The target is an SMP-30/gluconolactonase/LRE family protein from Bradyrhizobium.

Target sequence: MTNGIDLSPEGVTLYVSESNSRQVWAYRLDGSKLLDPRLIRGFADFEVDGLRTDVDGRIYLARLSAGTIAVIGADGSLEREIPLRGKEPTNLTFGGPDGKTVFVTQKDGGFIEAFRVGRPGREPCLQMPRIC

Starting binder, a minibinder of 85 residues: EEDIIFAIRINGKLIFEMSDNGTHHPISVKYMLELIKEIGGEKADEESFEKLFEKLKKEYGMTDEQAENFLSIYLLIYFNNLSLF

This is the structural model for those sequences.
């Protein structure tokens, strides 16, 4: 079951999270077609949910039940895992005036938490080019 | 630490607060959904976002930063179809 979807900074790669298999996949976009599927990274435990990319191509991935946001390079390397207050993150977005605040939805307790990152999200950068 | 990055207050009530060390006061999704309905934000298109931004500043006393942070949270809730309440 696909829960997370976002684009690479250059807009030619689509990243998708597969919750049941605990995997992140990449597809090459060609018009409306998704081509050349490539496994970015799988996890041995806990499910995965929403994902978003930053301007440098890092994939931020909600790790349901792990209580973390995994930061994955486009090459599949796990750069870090950011602990959260809640244990059940479902989705995230980049926001704030500089695009460097990550807001996370938590399934348990029905709340939103946030943390700061060093690089803005891809989407805020497109809307506010000066923050790139 | 003493450097609160931002806080959101509505009618004097602290709704959200964070620093470089993380979230000090998380926001209730239920409360956000009630606020979105109250301010008429369920019609989320580009034109309505500009009107919502100005409404948050003019009617709720938000700074530019507060309004931008509120809208980031609003978009997260709206486009992710969070039906928690």
């Amino acid at each position: 079951m696909t829960n997370g979807i976002d684009l690479s900074p250059e807009g030619v790669t689509l990243y998708v999270s597969e919750s049941n298999s605990r995997q992140v996949w990449a597809y090459r976009l060609d018009g409306s077609k998704l081509l050349d599927p490539r496994l970015i990274r799988g996890f041995a435990d806990f499910e995965v949910d929403g994902l978003r990319t930053d301007v440098d191509g890092r994939i931020y991935l909600a790790r349901l039940s792990a209580g973390t946001i995994a930061v994955i390079g486009a090459d599949g390397s796990l750069e870090r895992e950011i602990p959260l207050r809640g244990k059940e993150p479902t989705n995230l977005t980049f926001g704030g005036p500089d695009g460097k605040t990550v807001f996370v939805t938590q399934k348990d307790g029905g709340f939103i938490e946030a943390f700061r990152v060093g690089r803005p999200g891809r989407e805020p950068c497109l809307q506010m080019p000066r923050i790139c | 630490e003493e450097d609160i990055i931002f806080a959101i207050r509505i009618n004097g009530k602290l709704i959200f607060e964070m620093s470089d060390n993380g979230t000090h006061h998380p926001i209730s999704v239920k409360y956000m959904l009630e606020l979105i309905k109250e301010i008429g934000g369920e019609k989320a298109d580009e034109e309505s976002f500009e009107k919502l931004f100005e409404k948050l500043k003019k009617e709720y006393g938000m700074t530019d930063e507060q309004a931008e942070n509120f809208l980031s949270i609003y978009l997260l809730i709206y486009f992710n179809n969070l039906s928690l309440f």

All structures here are modelled, and every reported effect on binding comes from a computed judgement of the interface, not from an experiment.

### Design 1: I27V/E68R/L82K

The starting binder had no reliable modelled pose on the target, so it served as the first reference without any contacts to describe. The mutations fell on strand 3 (I27V), helix 3 (E68R) and a loop near the C-terminus (L82K). Together they were predicted to impair binding, and the reference stayed as it was. The new design had no reliable pose either, so no contact explains the result.

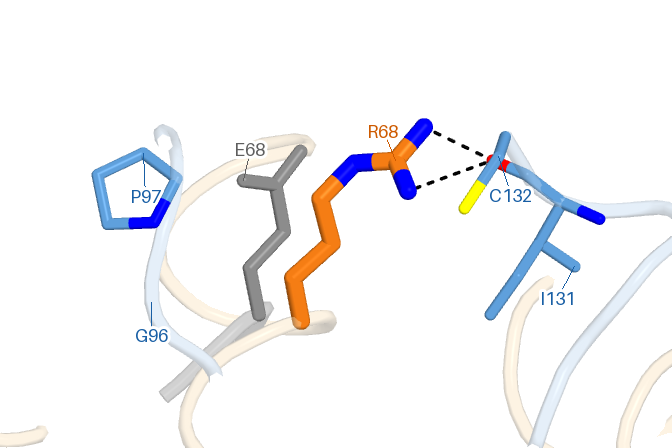
Close-up of E68R near target residues G96, P97, I131 and C132, with the old side chain in gray, the new one in orange and the target in blue. Throughout, dashed lines are the polar contacts of just the one model drawn; the description keeps to bonds found in a majority of the models.

### Design 2: F16Y/P26L

F16 sat on strand 2 and P26 on strand 3, again without a dependable pose to show what they touched. This pair was predicted to improve binding, and it became the reference. The complex now had a modelled interface in which L26 lay against the target's R85, F111 and E113, while Y16 made no lasting contact. An apolar leucine beside F111 is a plausible source of the gain, but the two mutations were not separated.

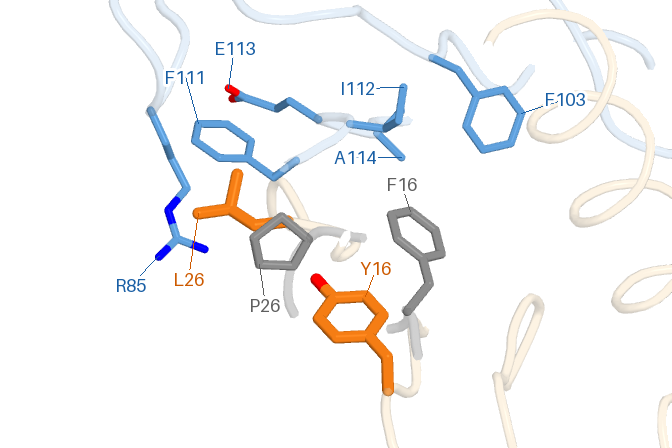
Close-up of P26L and F16Y with target residues R85, F103, F111, I112, E113 and A114.

### Design 3: L26K/E50L

L26 was the strand 3 residue resting on the target's R85, F111 and E113. E50, on helix 2, had no stable contact. The double mutation was predicted to be highly damaging, and the reference was kept. The modelled pose was lost. Lysine puts a positive charge where an apolar side chain had met F111 and R85, which probably suited neither, though E50L may also have contributed.

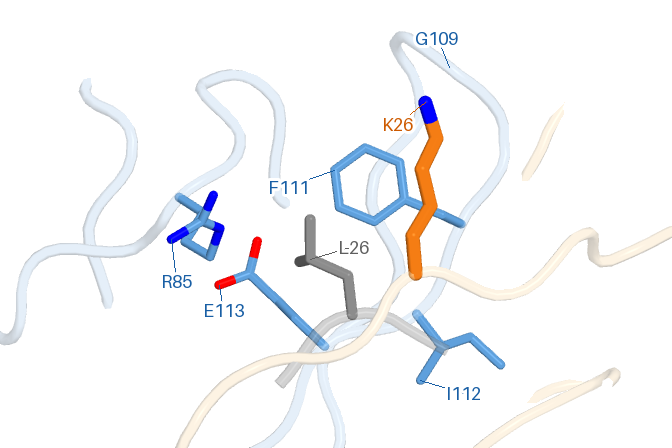
Close-up of L26K with target residues R85, G109, F111, I112 and E113.

### Design 4: L26P/N69D/S72P

L26 held the same contacts as before. On helix 3, N69 leaned on F103, and S72 touched G95 and F103 while its side chain hydrogen-bonded to the backbone of G96. The triple mutation was predicted to bind much more weakly, so the reference did not change. No trustworthy pose remained. Proline at 72 has no hydroxyl to replace the serine's hydrogen bond, one likely cost among several.

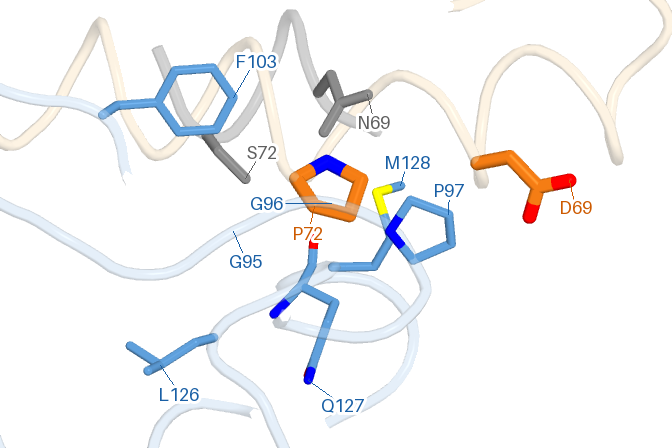
Close-up of S72P and N69D, laid onto the earlier pose, with target residues G95, G96, P97, F103, L126, Q127 and M128.

### Design 5: H24Y/E65Y

H24, in the loop before strand 3, packed against L84, R85, E113 and F115. Its backbone hydrogen-bonded to R85, and it also hydrogen-bonded to E113. E65, on helix 3, rested on P97. Replacing both with tyrosine was predicted to be strongly deleterious, and the reference stood. The interface was no longer modelled with confidence. Tyrosine is bulkier than histidine and may not have fitted among those neighbors, but E65Y could share the blame.

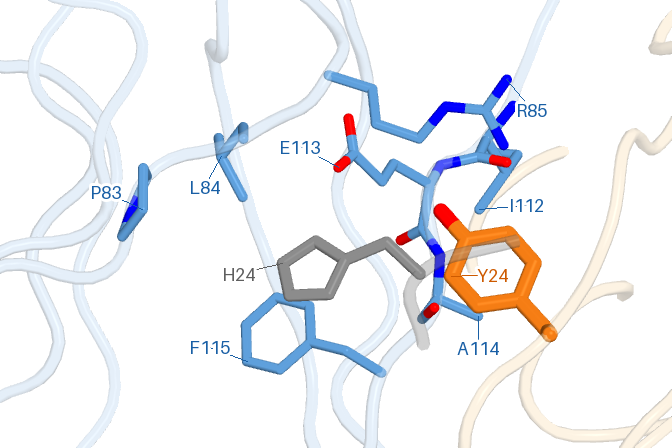
Close-up of H24Y, laid onto the earlier pose, with target residues P83, L84, R85, I112, E113, A114 and F115.

### Design 6: I27L/E68L/L75V

I27 packed on F103 and I112 and paired with I112 backbone to backbone. E68, on helix 3, lay on P97 and formed a salt bridge with R130. L75, farther along that helix, only grazed P129. The combination was predicted to impair binding severely, leaving the reference in place. With no dependable pose, the contacts cannot show which of the three mattered.

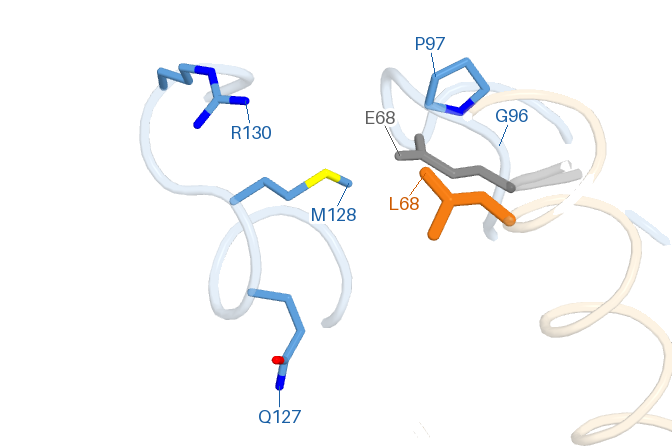
Close-up of E68L with target residues G96, P97, Q127, M128 and R130.

### Design 7: V29A/E65A/L76I

V29, at the start of helix 1, packed on G110, F111 and I112 and shared a backbone hydrogen bond with G110. E65 touched P97. L76, on helix 3, was surrounded by T93, F103, T105 and I112. These mutations were predicted to be very damaging together, and the reference was retained. The pose again became unreliable. Alanine is smaller than valine and would cover less of F111 and I112, a possible but unisolated cause.

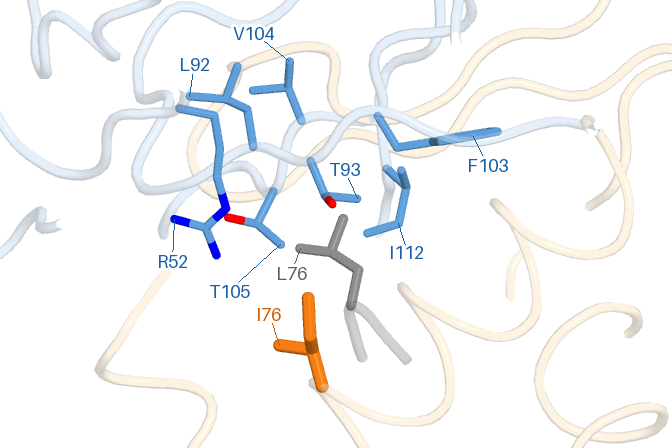
Close-up of L76I, laid onto the earlier pose, with target residues R52, L92, T93, F103, V104, T105 and I112.

### Design 8: H24L/E68K/N80D

H24 still bridged R85 and E113, E68 still paired with R130, and N80, near the end of helix 3, hydrogen-bonded to N91. The triple mutation was predicted to bind far more weakly, so it was not carried forward. No confident arrangement survived. Leucine's side chain cannot hydrogen-bond to E113 as H24 did, which may be part of the loss.

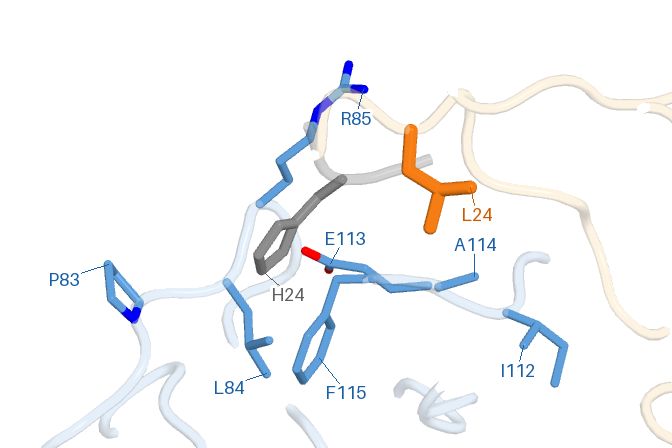
Close-up of H24L, laid onto the earlier pose, with target residues P83, L84, R85, I112, E113, A114 and F115.

### Design 9: I27L/I73T

I27 had its packing on F103 and I112 as well as its backbone pairing with I112. I73, on helix 3, also packed on F103. Together the mutations were predicted to be strongly deleterious, and the reference remained. The model offered no reliable pose. Threonine is smaller and more polar than isoleucine, so it was probably a poorer partner for aromatic F103, though I27L was not tested apart from it.

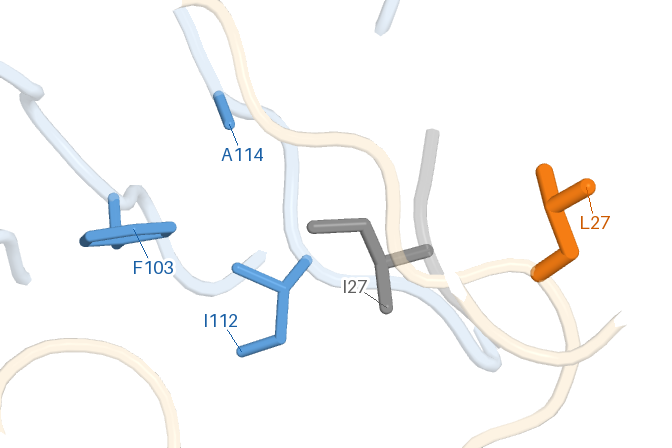
Close-up of I27L, laid onto the earlier pose, with target residues F103, I112 and A114.

### Design 10: L26N/F53G

L26 covered R85, F111 and E113, while F53, on helix 2, lay against R130. The pair was predicted to cause a large loss of binding, and the reference was unchanged. The pose could not be trusted afterward. Both mutations removed apolar bulk, and asparagine's polar side chain seems a weak substitute beside F111.

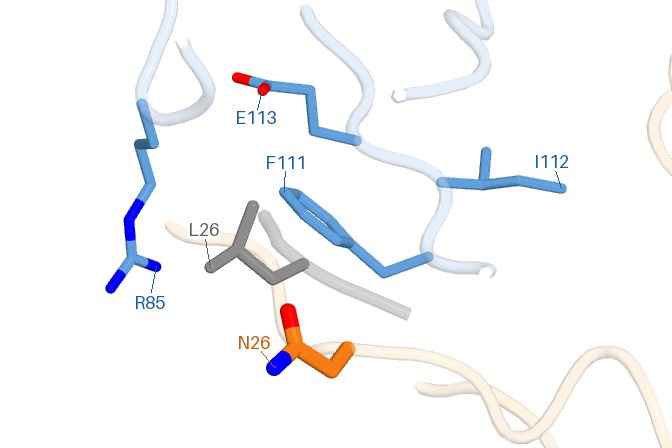
Close-up of L26N with target residues R85, F111, I112 and E113.

### Design 11: D20E/F49P

D20, in a loop, packed on R116 and formed a salt bridge with it. F49, on helix 2, had no steady target contact. This design was predicted to bind more weakly, and the reference held. E20 kept the salt bridge but not the packing, P49 settled on P129, and L76 gained contact with L92. These modest changes do not clearly explain the result.

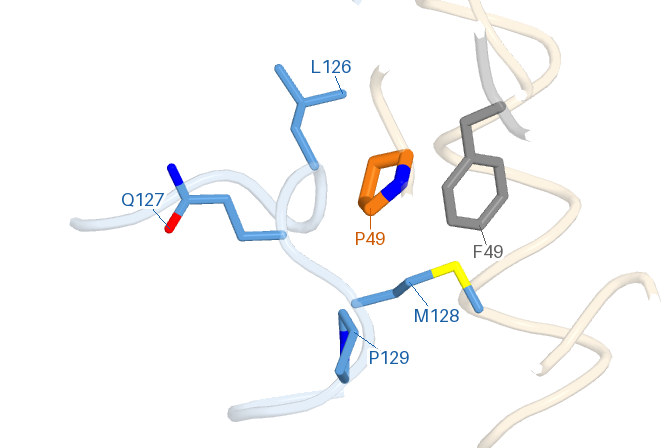
Close-up of F49P with target residues L126, Q127, M128 and P129.

### Design 12: E2S/M18D/F49R

E2, near the N-terminus, and F49 made no steady contacts, while M18, on strand 2, packed on A114. The triple mutation was predicted to improve binding greatly, and it became the reference. R49 now packed on P129, L71 also reached P129, and I73 reached I112. S2 and D18 had no lasting contacts, and D20 lost its salt bridge with R116. An acid at 18 may suit the positive charge of nearby R116, but the contacts do not account for so large a gain.

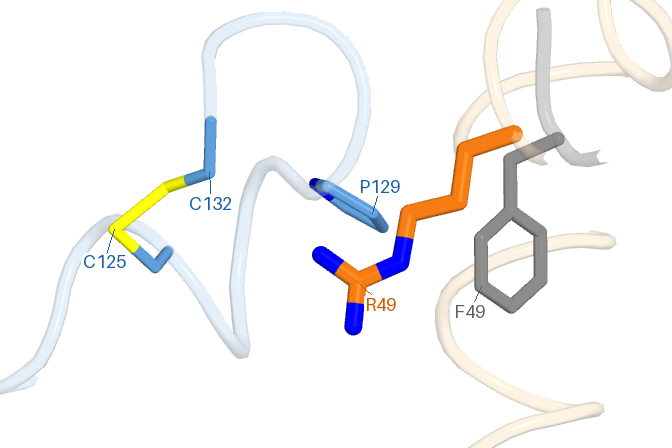
Close-up of F49R with target residues C125, P129 and C132.

### Design 13: E68R/S72I/N81F

E68 packed on G96, P97 and R130. S72 packed on F103 and hydrogen-bonded to the backbone of G96, and N81, in the C-terminal loop, had no steady contact. The combination was predicted to be beneficial, and it became the reference. The pose shifted. R68 hydrogen-bonded to the backbone of I131 and packed on I131 and C132, I72 covered F103 and M128, and F81 met T105 and K107. Larger apolar side chains at 72 and 81 probably buried more surface, but no single mutation can be credited.

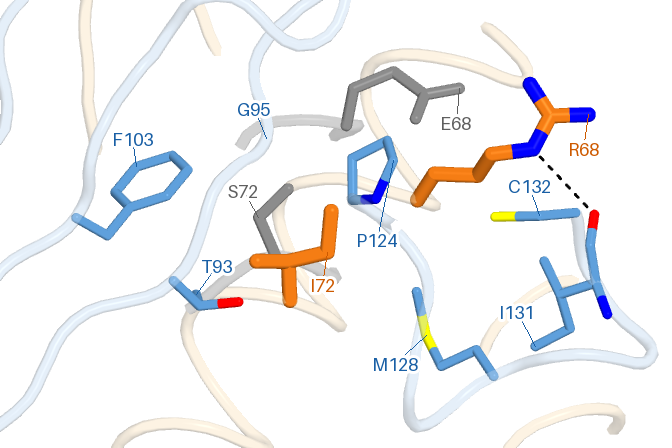
Close-up of S72I and E68R with target residues T93, G95, F103, P124, M128, I131 and C132.

### Design 14: S28N/E65V

S28, on strand 3, had only slight contact with G110 and F111, and E65 had little more with G96 and P97. The pair was nevertheless predicted to be severely damaging, and the reference stayed. N28 touched the same residues, and V65 packed on P97. The losses lay elsewhere, including the E46 salt bridge with R130 and the R49 hydrogen bond to the backbone of Q127. Why these mutations would cause them is unclear.

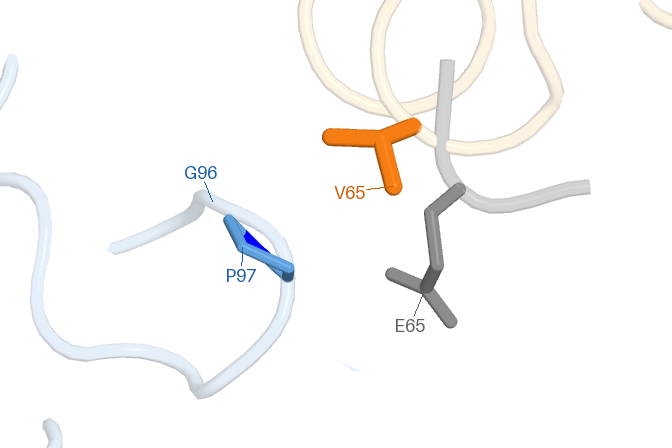
Close-up of E65V with target residues G96 and P97.

### Design 15: I39L/E42K/I73L

I39, on helix 1, and E42, in a loop, lacked steady target contacts; I73 packed on F103. The triple mutation was predicted to impair binding sharply, and the reference was kept. L73 actually gained contact with I112, but D18 lost its salt bridge with R116 and R49 its hydrogen bond to the backbone of Q127. The local contacts do not explain the drop.

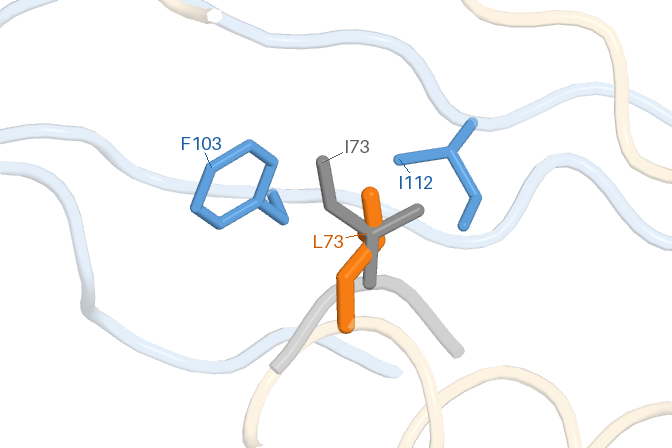
Close-up of I73L with target residues F103 and I112.

### Design 16: H24G/H25Q/L26R

H24 and L26 held their contacts around R85, F111 and E113, and H25 paired backbone to backbone with A114. Changing all three was predicted to be highly deleterious, so the reference remained. Q25 kept its pairing, but G24 only brushed R85 and R26 touched F111 alone. Glycine has no side chain to replace histidine's contacts, a likely part of the loss.

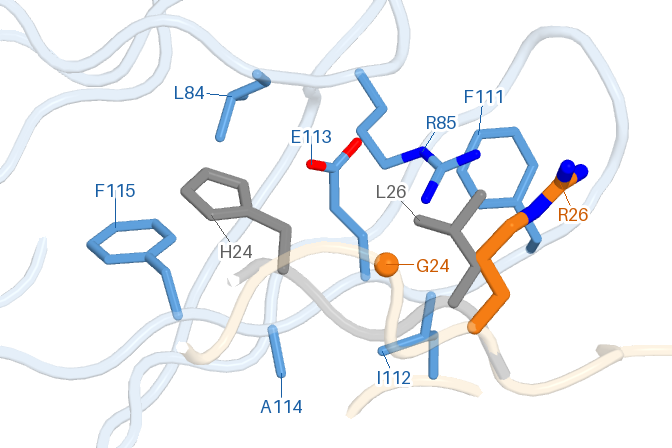
Close-up of H24G and L26R with target residues L84, R85, F111, I112, E113, A114 and F115.

### Design 17: V29R/R49Q/N69L

V29 packed on G110 and F111 and paired with the backbone of G110. The side chains of R49 and N69 hydrogen-bonded to the backbones of Q127 and G96. Together the mutations were predicted to weaken binding greatly, and the reference was unchanged. R29 kept the pairing but left F111, Q49 merely grazed R130, and L69 moved onto F103. Leucine cannot supply N69's side-chain hydrogen bond, which may have contributed.

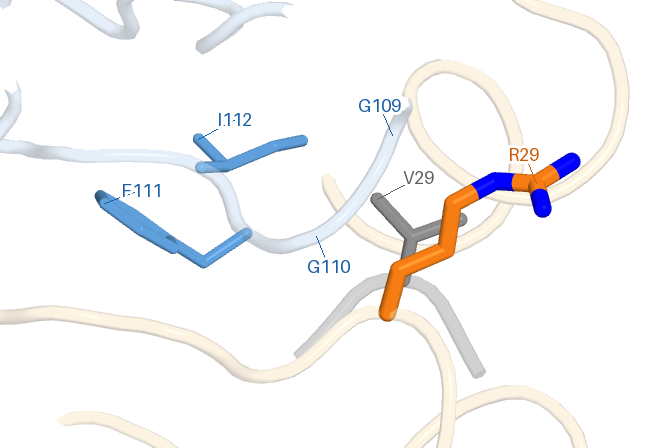
Close-up of V29R with target residues G109, G110, F111 and I112.

### Design 18: D18S/H24I/I73W

D18 hydrogen-bonded to T101 and formed a salt bridge with R116. H24 bonded to R85 and E113, and I73 packed on F103. The triple mutation was predicted to be extremely damaging, and the reference stood. No reliable pose was left. Serine carries no charge to pair with R116, a plausible cost, although the other two mutations also struck contacting residues.

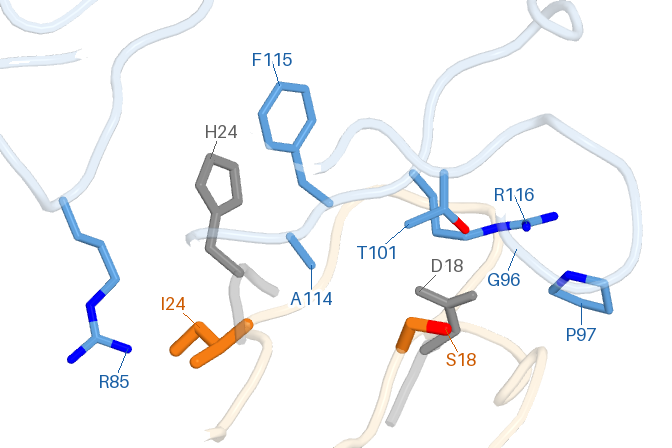
Close-up of H24I and D18S, laid onto the earlier pose, with target residues R85, G96, P97, T101, A114, F115 and R116.

### Design 19: D18E/I27L

D18 held T101 and R116, while I27 packed on F103 and I112 and paired with the backbone of I112. This pair was predicted to bind much more weakly, and the reference was not replaced. E18 kept its hydrogen bond and salt bridge. L27 kept its backbone pairing but lost its packing, and the salt bridges from E46 and E50 to R130 disappeared. The lost packing at 27 may matter, but it was not isolated.

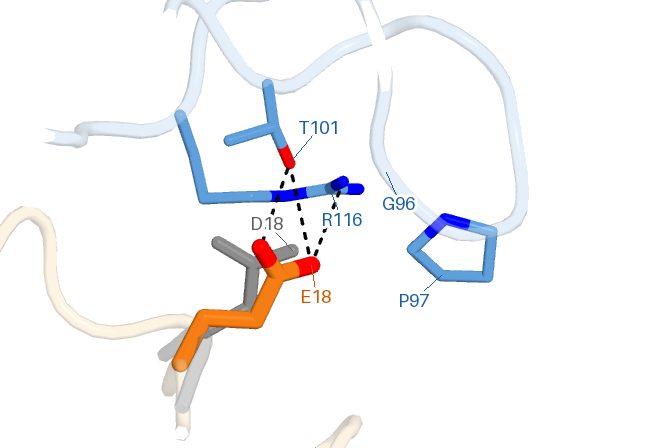
Close-up of D18E with target residues G96, P97, T101 and R116.

### The final design and what the target wants

Design 13 remained the overall best, and it was predicted to bind far more tightly than the starting binder.

Final binder: ESDIIFAIRINGKLIYEDSDNGTHHLISVKYMLELIKEIGGEKADEESREKLFEKLKKEYGMTDEQARNFLIIYLLIYFNFLSLF

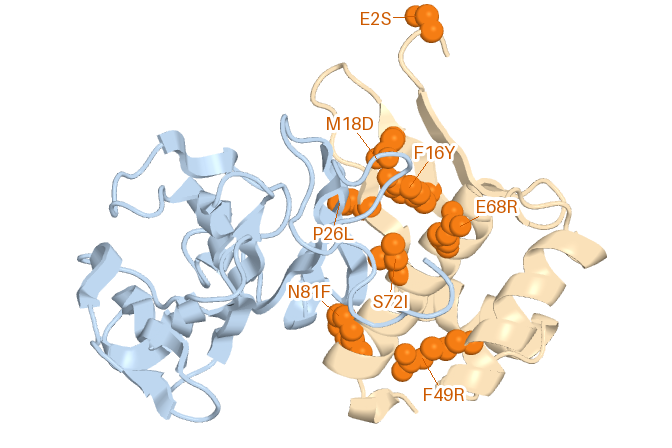
The whole final complex, with the target in pale blue, the binder in pale orange and the side chains that differ from the start as orange spheres.

The predictions favor an apolar strand 3 set against the target's F103, F111 and I112. Leucine at 26 is the preferred choice, since designs with proline, lysine, asparagine or arginine there all fared worse. Isoleucine at 27 and valine at 29 also look worth keeping. Histidine at 24 joins packing with hydrogen bonds to R85 and E113, and none of the designs that replaced it with tyrosine, leucine, glycine or isoleucine held up.

Around this core, the target's arginines favor acids: D18 for R116, and E46 and E50 for R130. On helix 3, I72, I73 and L76 supply apolar contact, and N69 and N80 supply polar contact with G96 and N91. R49 and R68 reach the backbones of Q127 and I131. Position 68 depends on its setting, because arginine there appeared in both a weaker and a stronger design. F81 adds contact with T105 and K107.

The predictions advise against charged or polar side chains at 26, and against treating similar residues as interchangeable at 27 or 73. Most of these lessons come from mutations made together, so single changes to the final design would be the clearest next test.